# Editing a minibinder against a cupin domain-containing protein

The target, a cupin domain-containing protein from the Terrabacteria group (possibly a single domain of it): MMFKKIIIPKEELQFRQDGFDNKYLINEGSRAIGLFAISKNQEIPAQISAQDVCFFIIEGNIEVMLDDKNFNMKEGELLLIPKQTAYTVKMIEDTKFLTVRM

The starting design, a 93-residue minibinder: SEASRTYVQIAAILSLVGFDDEEEFEKVIEQIKKRLKKVSDERIYRIFAKQLKKMAEDDKEAALKIVKSIKRVVAKNPEASKIMSEAEKEIKQ

Backbone model:
């Protein structure tokens, strides 16, 4: 855990050759803040979270697909997804993003 | 490749789901099982074991629950069983 330290999120992890890396800043079951670096054209398969989920784009570009609506998200943009909502994510570019589950 | 995409999907599932809820845990296990069945390359189990050990640094109990569930699925695959058993021992230490 990195309490009481300034964090520069984009510097905390790198894109890996296998296409995925992550680092939790907090991971306490239903309470989590995570950083992710996922390569272009990779996909997060459909998930339904028991918690509200936040996606914040640090760098890159993703498409988030909900049942009723799709979003294209770029650097600096944030999306809130309510609990019990199915979502799928596709990396349009190599993307670093932060998630919050609460 | 199919193996690479499968790895990323499994890693994402493990990283984006809380394991506080038994129902959510079972859904995660089913998604992982489904994806492991699509890949014939046994190298997927070494990569999967690596991700589980990383997960165990933050949540040892959840990592062990997943390992035990997957061991049952791969019981007839000697190499996969060996890989999962070794991962389980390393996580328990």

The site spans strands and loops of the target. Binder helix 1 lies across the target's hydrophobic Phe20, Phe36, Ile44 and Pro45, helix 2 reaches target Gln47, and helix 3 meets target Asp21 and Asn22. All structures and effects on binding described here are computed rather than measured. Each step edits the best binder so far, called the current lead.

## p.Ser15Tyr + p.Met55Gln

Does p.Ser15Tyr + p.Met55Gln favour or disfavour binding? It is predicted to disfavour it.

In helix 1, binder Ser15 hydrogen-bonds to target Asn22 and, through its backbone, Tyr24, while resting against Phe36. Binder Met55, in helix 3, has no steady partner. The edited binder cannot be placed reliably, so neither edit can be singled out. The starting design remains the current lead.

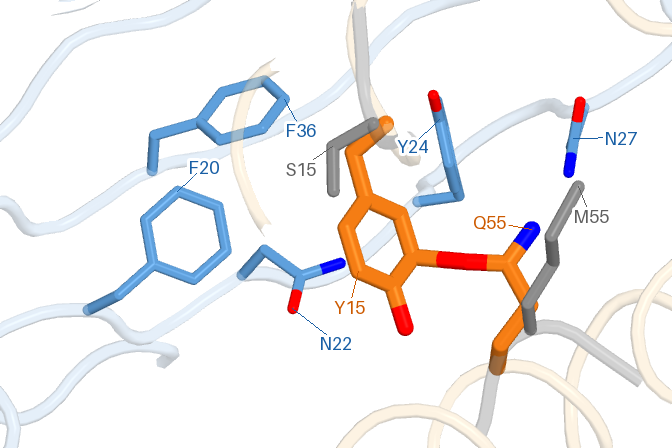
The p.Ser15Tyr + p.Met55Gln edits, with old side chains gray, new ones orange, and target residues including Asn22, Tyr24 and Phe36 blue. Dashes in these pictures mark polar contacts in a single prediction; the text follows the consensus of the predictions, so the two can differ.

## p.Ala12Ile + p.Val28Gln

How would binding shift with p.Ala12Ile + p.Val28Gln? It is predicted to weaken greatly.

Binder Ala12 sits against target Ile44, whereas binder Val28, in helix 2, makes no lasting contact. No trustworthy bound structure emerges. Branched isoleucine may fit poorly, or glutamine may disturb the binder's own fold. Both are dropped.

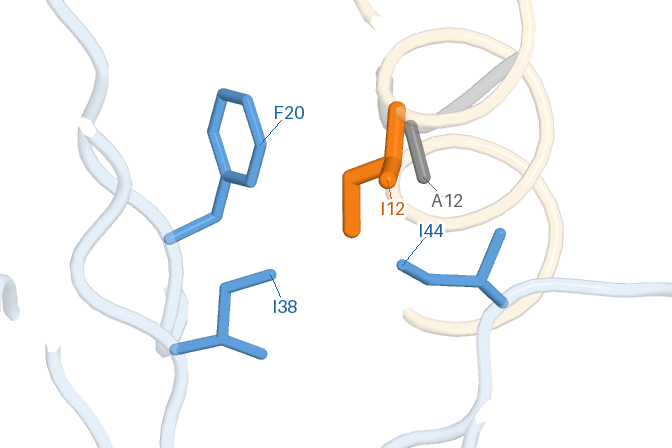
The p.Ala12Ile edit beside target Phe20, Ile38 and Ile44.

## p.Met55Gln + p.Asp58Asn + p.Asp59Asn

Consider p.Met55Gln + p.Asp58Asn + p.Asp59Asn. Does it raise, lower or preserve binding? It raises predicted binding.

Of these residues around the end of helix 3, only Asp58 previously grazes the target, at Tyr24 and Asn27. Now binder Gln55 and Asn58 both lie against target Tyr24, Asn58 hydrogen-bonds to its backbone, and binder Asn59 bonds to the backbone of target Asn27. Binder Val17 and Phe19 also gain contacts with target Arg101 and Gly29, respectively. Unlike aspartate, asparagine can donate hydrogen bonds, which may suit this exposed backbone. All three edits carry forward.

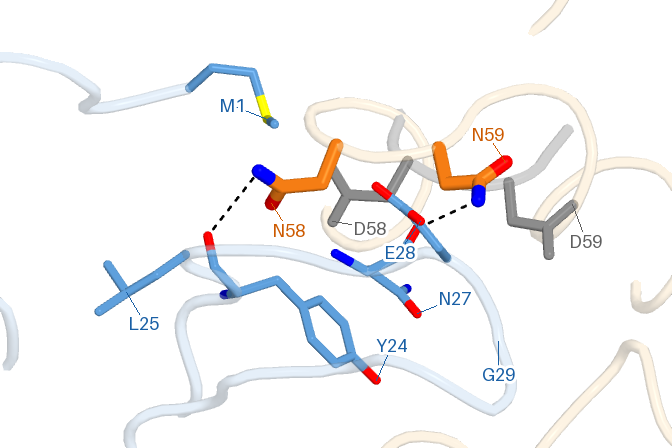
The p.Asp58Asn + p.Asp59Asn edits near target Tyr24 and Asn27.

## p.Arg5His + p.Val17Asp + p.Gln55Tyr

Suppose p.Arg5His + p.Val17Asp + p.Gln55Tyr were introduced. What would happen? Modelled binding would fall sharply.

Binder Arg5 only brushes target Asn41 and Gln42, the backbone of binder loop residue Val17 bonds to target Arg101, and binder Gln55 leans on target Tyr24. The variant's placement is too uncertain for contacts to explain the loss, and the current lead stands.

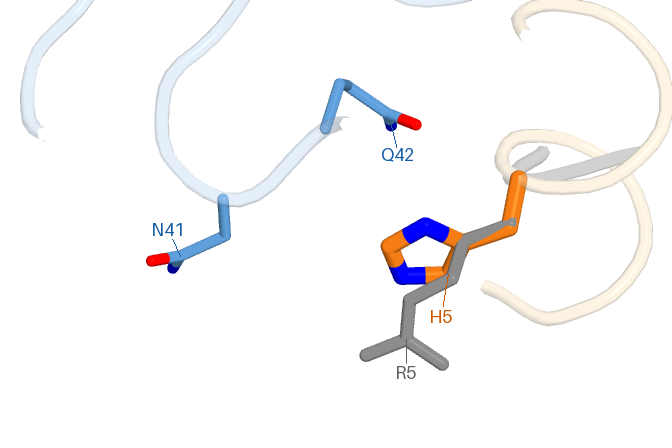
The p.Arg5His edit with target Asn41 and Gln42.

## p.Ser15Asn + p.Gln31Leu

What would you expect p.Ser15Asn + p.Gln31Leu to do to binding, if anything? The prediction is a large weakening.

Leucine cannot keep the side-chain hydrogen bond from binder Gln31 to target Gln47, and asparagine may crowd the space binder Ser15 occupies by target Asn22 and Phe36. Without a dependable complex, both explanations are guesses. Neither edit is kept.

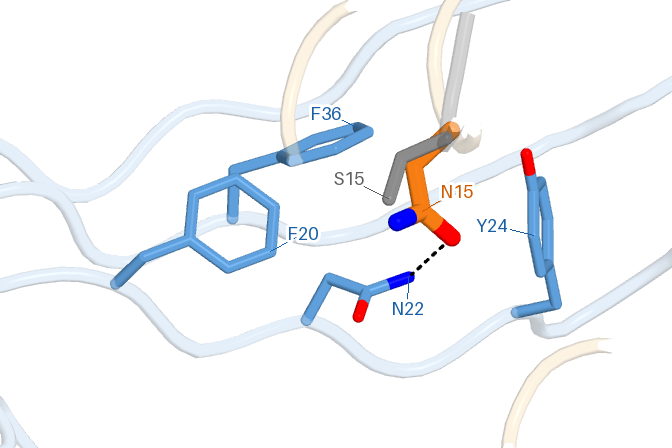
The p.Ser15Asn edit among target Asn22, Tyr24 and Phe36.

## p.Val8Leu + p.Arg35Glu

Is binding favoured or disfavoured by p.Val8Leu + p.Arg35Glu? It is computed to be strongly disfavoured.

Binder Val8 nestles against target Gly19, Phe20 and Gln42, and binder Arg35 reaches from helix 2 to target Pro45. The longer leucine or the reversed charge could be responsible, but there is no reliable structure to decide. The pair is discarded.

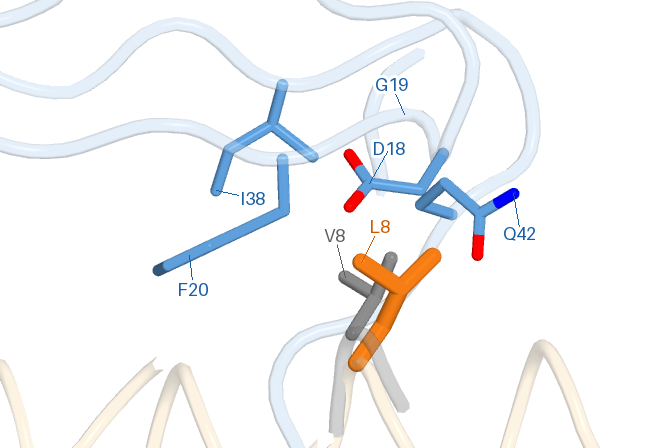
The p.Val8Leu edit beside target Gly19, Phe20 and Gln42.

## p.Ser15Tyr

How would binding shift if the binder took on p.Ser15Tyr alone? It is expected to weaken greatly.

This edit by itself leaves the binder without a convincing position on the target. The space binder Ser15 fills among target Asn22, Tyr24 and Phe36 probably suits a small hydroxyl side chain better than an aromatic ring. Serine stays.

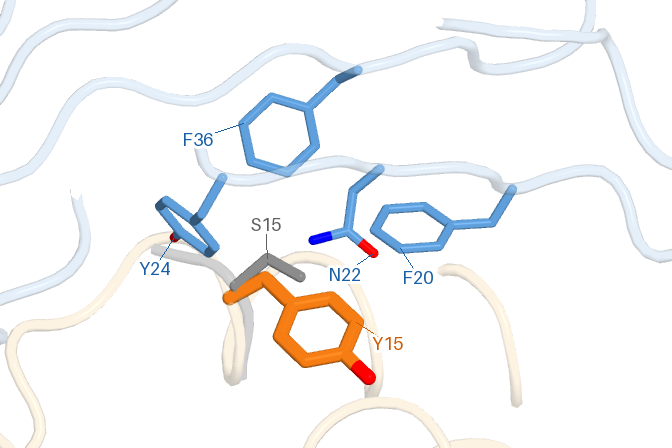
The p.Ser15Tyr edit with target Phe20, Asn22, Tyr24 and Phe36.

## p.Ala12Leu + p.Ile13Ser + p.Gln55Leu

Consider p.Ala12Leu + p.Ile13Ser + p.Gln55Leu. Does binding rise, fall or hold? Predicted binding falls.

Binder Leu12 extends beyond alanine's partner, target Ile44, to Phe20, Phe36 and Ile38. Binder position 13 trades packing against target Pro45 for a hydrogen bond to Gln47, and binder Leu55 lets go of target Tyr24. Binder Ser15 and Gln31 lose their bonds to target Asn22 and Gln47. Such losses may outweigh the added packing, and the edits are dropped.

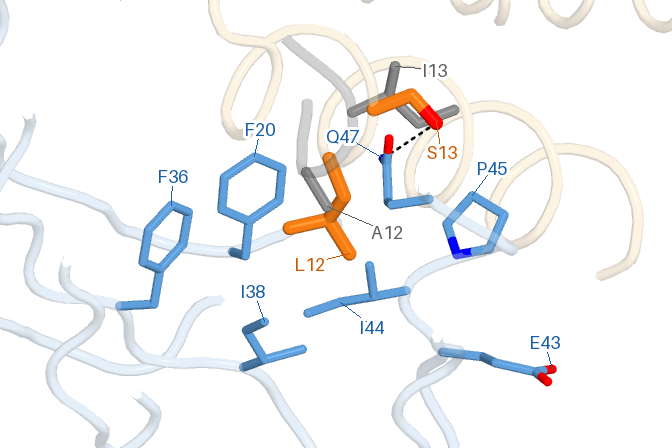
The p.Ala12Leu + p.Ile13Ser edits near target Phe20, Ile44, Pro45 and Gln47.

## p.Asn58Asp + p.Asn59Asp

Suppose p.Asn58Asp + p.Asn59Asp restored both aspartates. What would happen? Binding is predicted to weaken.

Binder Asp58 touches target Tyr24 and Asn27, but the hydrogen bonds to their backbones disappear, as do the contacts gained by binder Val17 and Phe19. Because binder Gln55 is unchanged, this step isolates a benefit from the asparagines as a pair. The current lead keeps them.

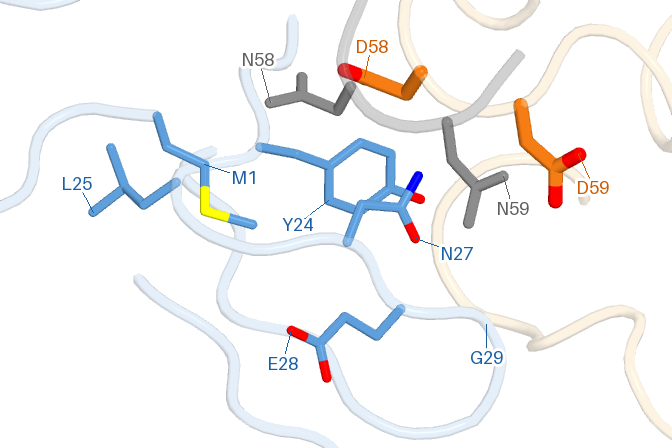
The p.Asn58Asp + p.Asn59Asp edits beside target Tyr24 and Asn27.

## p.Ala11Gly

What, if anything, should p.Ala11Gly do to binding? It is predicted to strengthen it.

Binder Ala11 presses on target Phe20, which glycine hardly reaches. Binder Tyr7 now meets that ring, binder Glu24 meets target Ala50, and binder Lys50 forms a salt bridge with target Asp18 instead of sitting near the like-charged Arg16. Removing the methyl group may let the binder settle differently, although binder Ser15 and Val17 lose bonds to target Asn22 and Arg101. Gly11 joins the current lead.

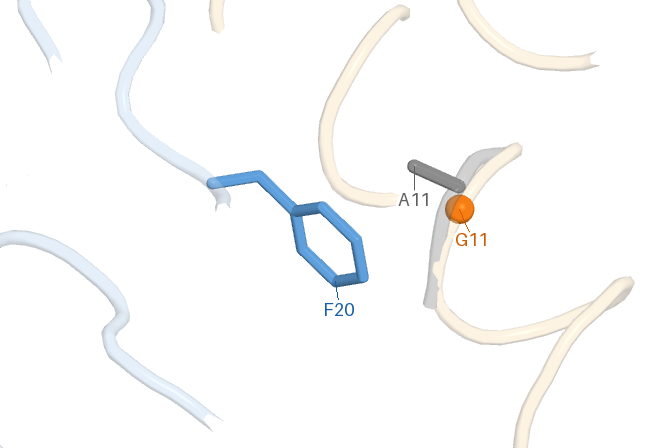
The p.Ala11Gly edit facing target Phe20.

## p.Ala12Ile + p.Ser15Tyr

Does p.Ala12Ile + p.Ser15Tyr favour or disfavour binding? It heavily disfavours modelled binding.

Both edits enlarge small helix 1 residues, which face target Ile44 and Phe36 respectively. Crowding is plausible, though no credible complex is available to show it. Neither is retained.

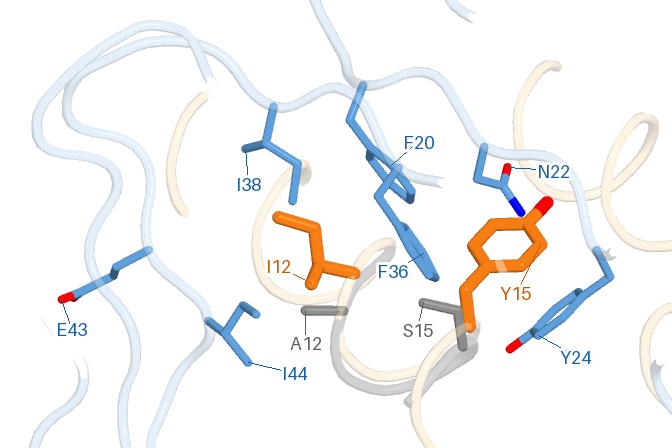
The p.Ala12Ile + p.Ser15Tyr edits with target Tyr24, Phe36 and Ile44.

## p.Ser15Tyr alongside Gly11

How would binding shift with p.Ser15Tyr now that the binder carries Gly11? It is predicted to drop steeply.

Here binder Ser15 touches target Phe36 and makes backbone hydrogen bonds to Tyr24 and Arg101. The tyrosine variant cannot be positioned with confidence, suggesting that the glycine a turn away does not relieve its poor fit. The current lead is unchanged.

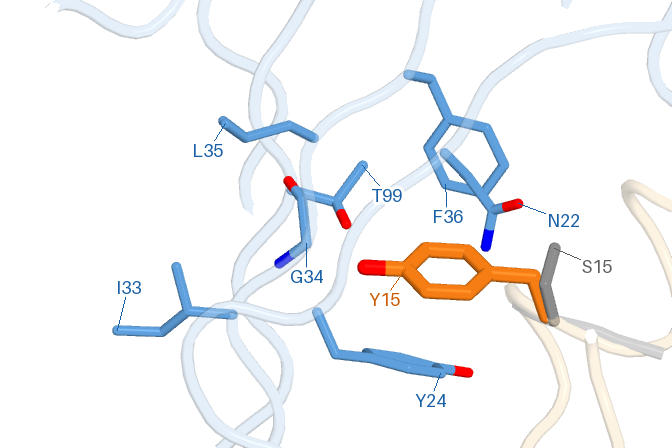
The p.Ser15Tyr edit near target Tyr24, Phe36 and Thr99.

## p.Glu24Ser

Consider p.Glu24Ser. Does it raise, lower or preserve binding? It lowers computed binding.

Binder Glu24, in helix 2, rests on target loop residue Ala50, which serine only skims. Binder Asn58 also loses hydrogen bonds to target Asn22 and the Tyr24 backbone. Glutamate's longer reach may help steady the whole binder, and it stays.

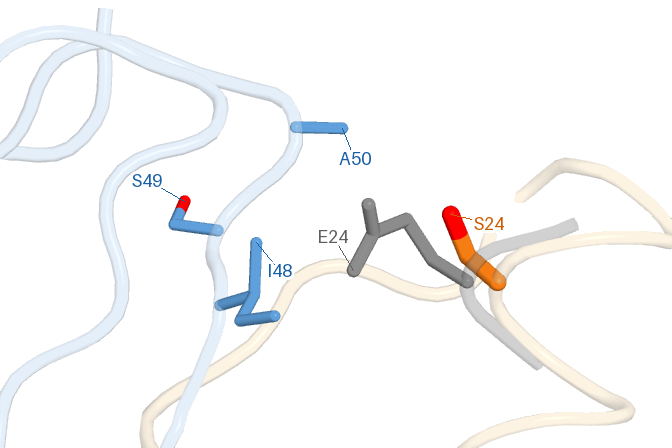
The p.Glu24Ser edit beside target Ile48, Ser49 and Ala50.

## p.Tyr7Lys + p.Ile47Phe

Suppose p.Tyr7Lys + p.Ile47Phe were introduced. What would become of binding? It is expected to improve.

Binder Lys7 keeps tyrosine's packing against target Asp18 but gives up its hydrogen bond there and its contact with target Phe20. In helix 3, binder Phe47 now reaches that ring, whereas Ile47 has no steady contact. Binder Gln51 and Lys54 gain hydrogen bonds to target Asn22, while the binder loses the Ser15 backbone bonds and Lys50 salt bridge. Aromatic packing and a positive charge near target Asp18 could each help. The edits carry forward together.

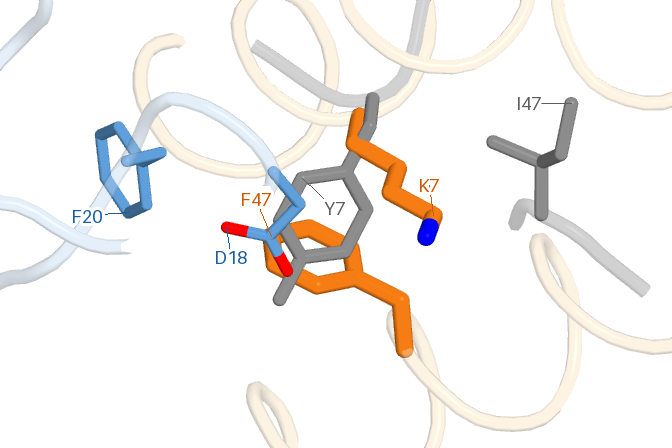
The p.Tyr7Lys + p.Ile47Phe edits with target Asp18 and Phe20.

## p.Thr6Ala + p.Ser15Tyr

What would you expect from p.Thr6Ala + p.Ser15Tyr? Predicted binding becomes much weaker.

Binder position 6 has no steady target contact before or after. This time binder Tyr15 is placed against target Asn22, Tyr24 and Phe36, with backbone bonds to Tyr24 and Arg101. However, serine's hydrogen bond to target Asn22 goes, as do binder Gln51's bond to that residue and binder Lys7's contact with target Asp18. The ring seems to be accommodated at its neighbours' expense. Both edits are dropped.

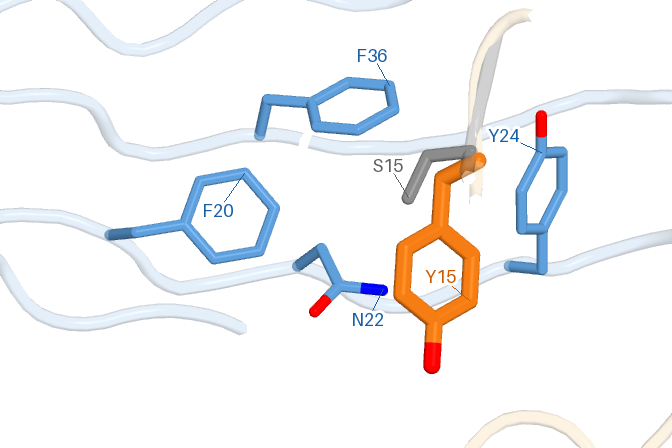
The p.Ser15Tyr edit among target Phe20, Asn22, Tyr24 and Phe36.

## p.Val8Thr + p.Phe19Tyr + p.Gln55Arg

Does p.Val8Thr + p.Phe19Tyr + p.Gln55Arg favour or disfavour binding? It is modelled to disfavour it.

Binder Thr8 adds a hydrogen bond to target Gln42 but loses Gly19, and binder Tyr19 loses phenylalanine's faint touch on target Gly29. Binder Arg55 keeps glutamine's bonds to target Tyr24 and Asn27 but approaches target Arg101, where repulsion may contribute. None of the edits is adopted.

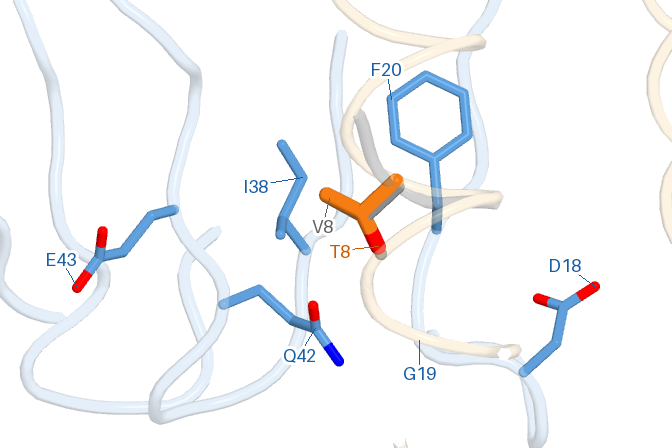
The p.Val8Thr edit beside target Gly19, Phe20 and Gln42.

## The resulting design

The best design carries p.Tyr7Lys + p.Ala11Gly + p.Ile47Phe + p.Met55Gln + p.Asp58Asn + p.Asp59Asn. Its interface is confidently modelled, and its predicted binding is far better than the start's.

Its sequence: SEASRTKVQIGAILSLVGFDDEEEFEKVIEQIKKRLKKVSDERIYRFFAKQLKKQAENNKEAALKIVKSIKRVVAKNPEASKIMSEAEKEIKQ

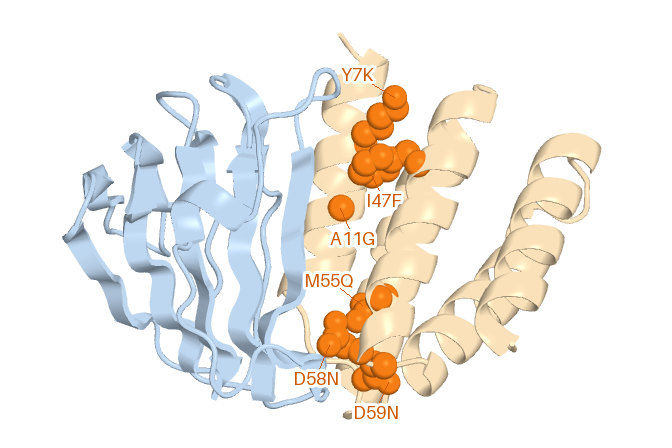
The whole final complex, with the target pale blue, the binder pale orange and side chains that differ from the start as orange spheres.

## What this target wants from a binder

The predictions favour a first helix that lays hydrophobic Val8, Ile13 and Leu16 over target Phe20, Phe36, Ile44 and Pro45, with small residues at binder positions 11, 12 and 15. Single edits support Gly11, Ser15 and, in helix 2, Glu24. Aromatic Phe47 against target Phe20 is supported only together with binder Lys7.

Around this patch, they favour hydrogen-bonding side chains. Binder Gln51, Lys54 and Gln55 engage target Asn22, Tyr24 and Asn27, while binder Asp20 and Gln31 bond to target Ser30 and Gln47. Asparagines do better than aspartates at binder positions 58 and 59, although their bonds to the target backbone do not persist in the final model.

The clearest thing to avoid is tyrosine at binder position 15. Larger residues at 8 and 12, and leucine, tyrosine or arginine at 55, also appear only in designs predicted to bind less well, but always alongside other edits, so those warnings are less certain.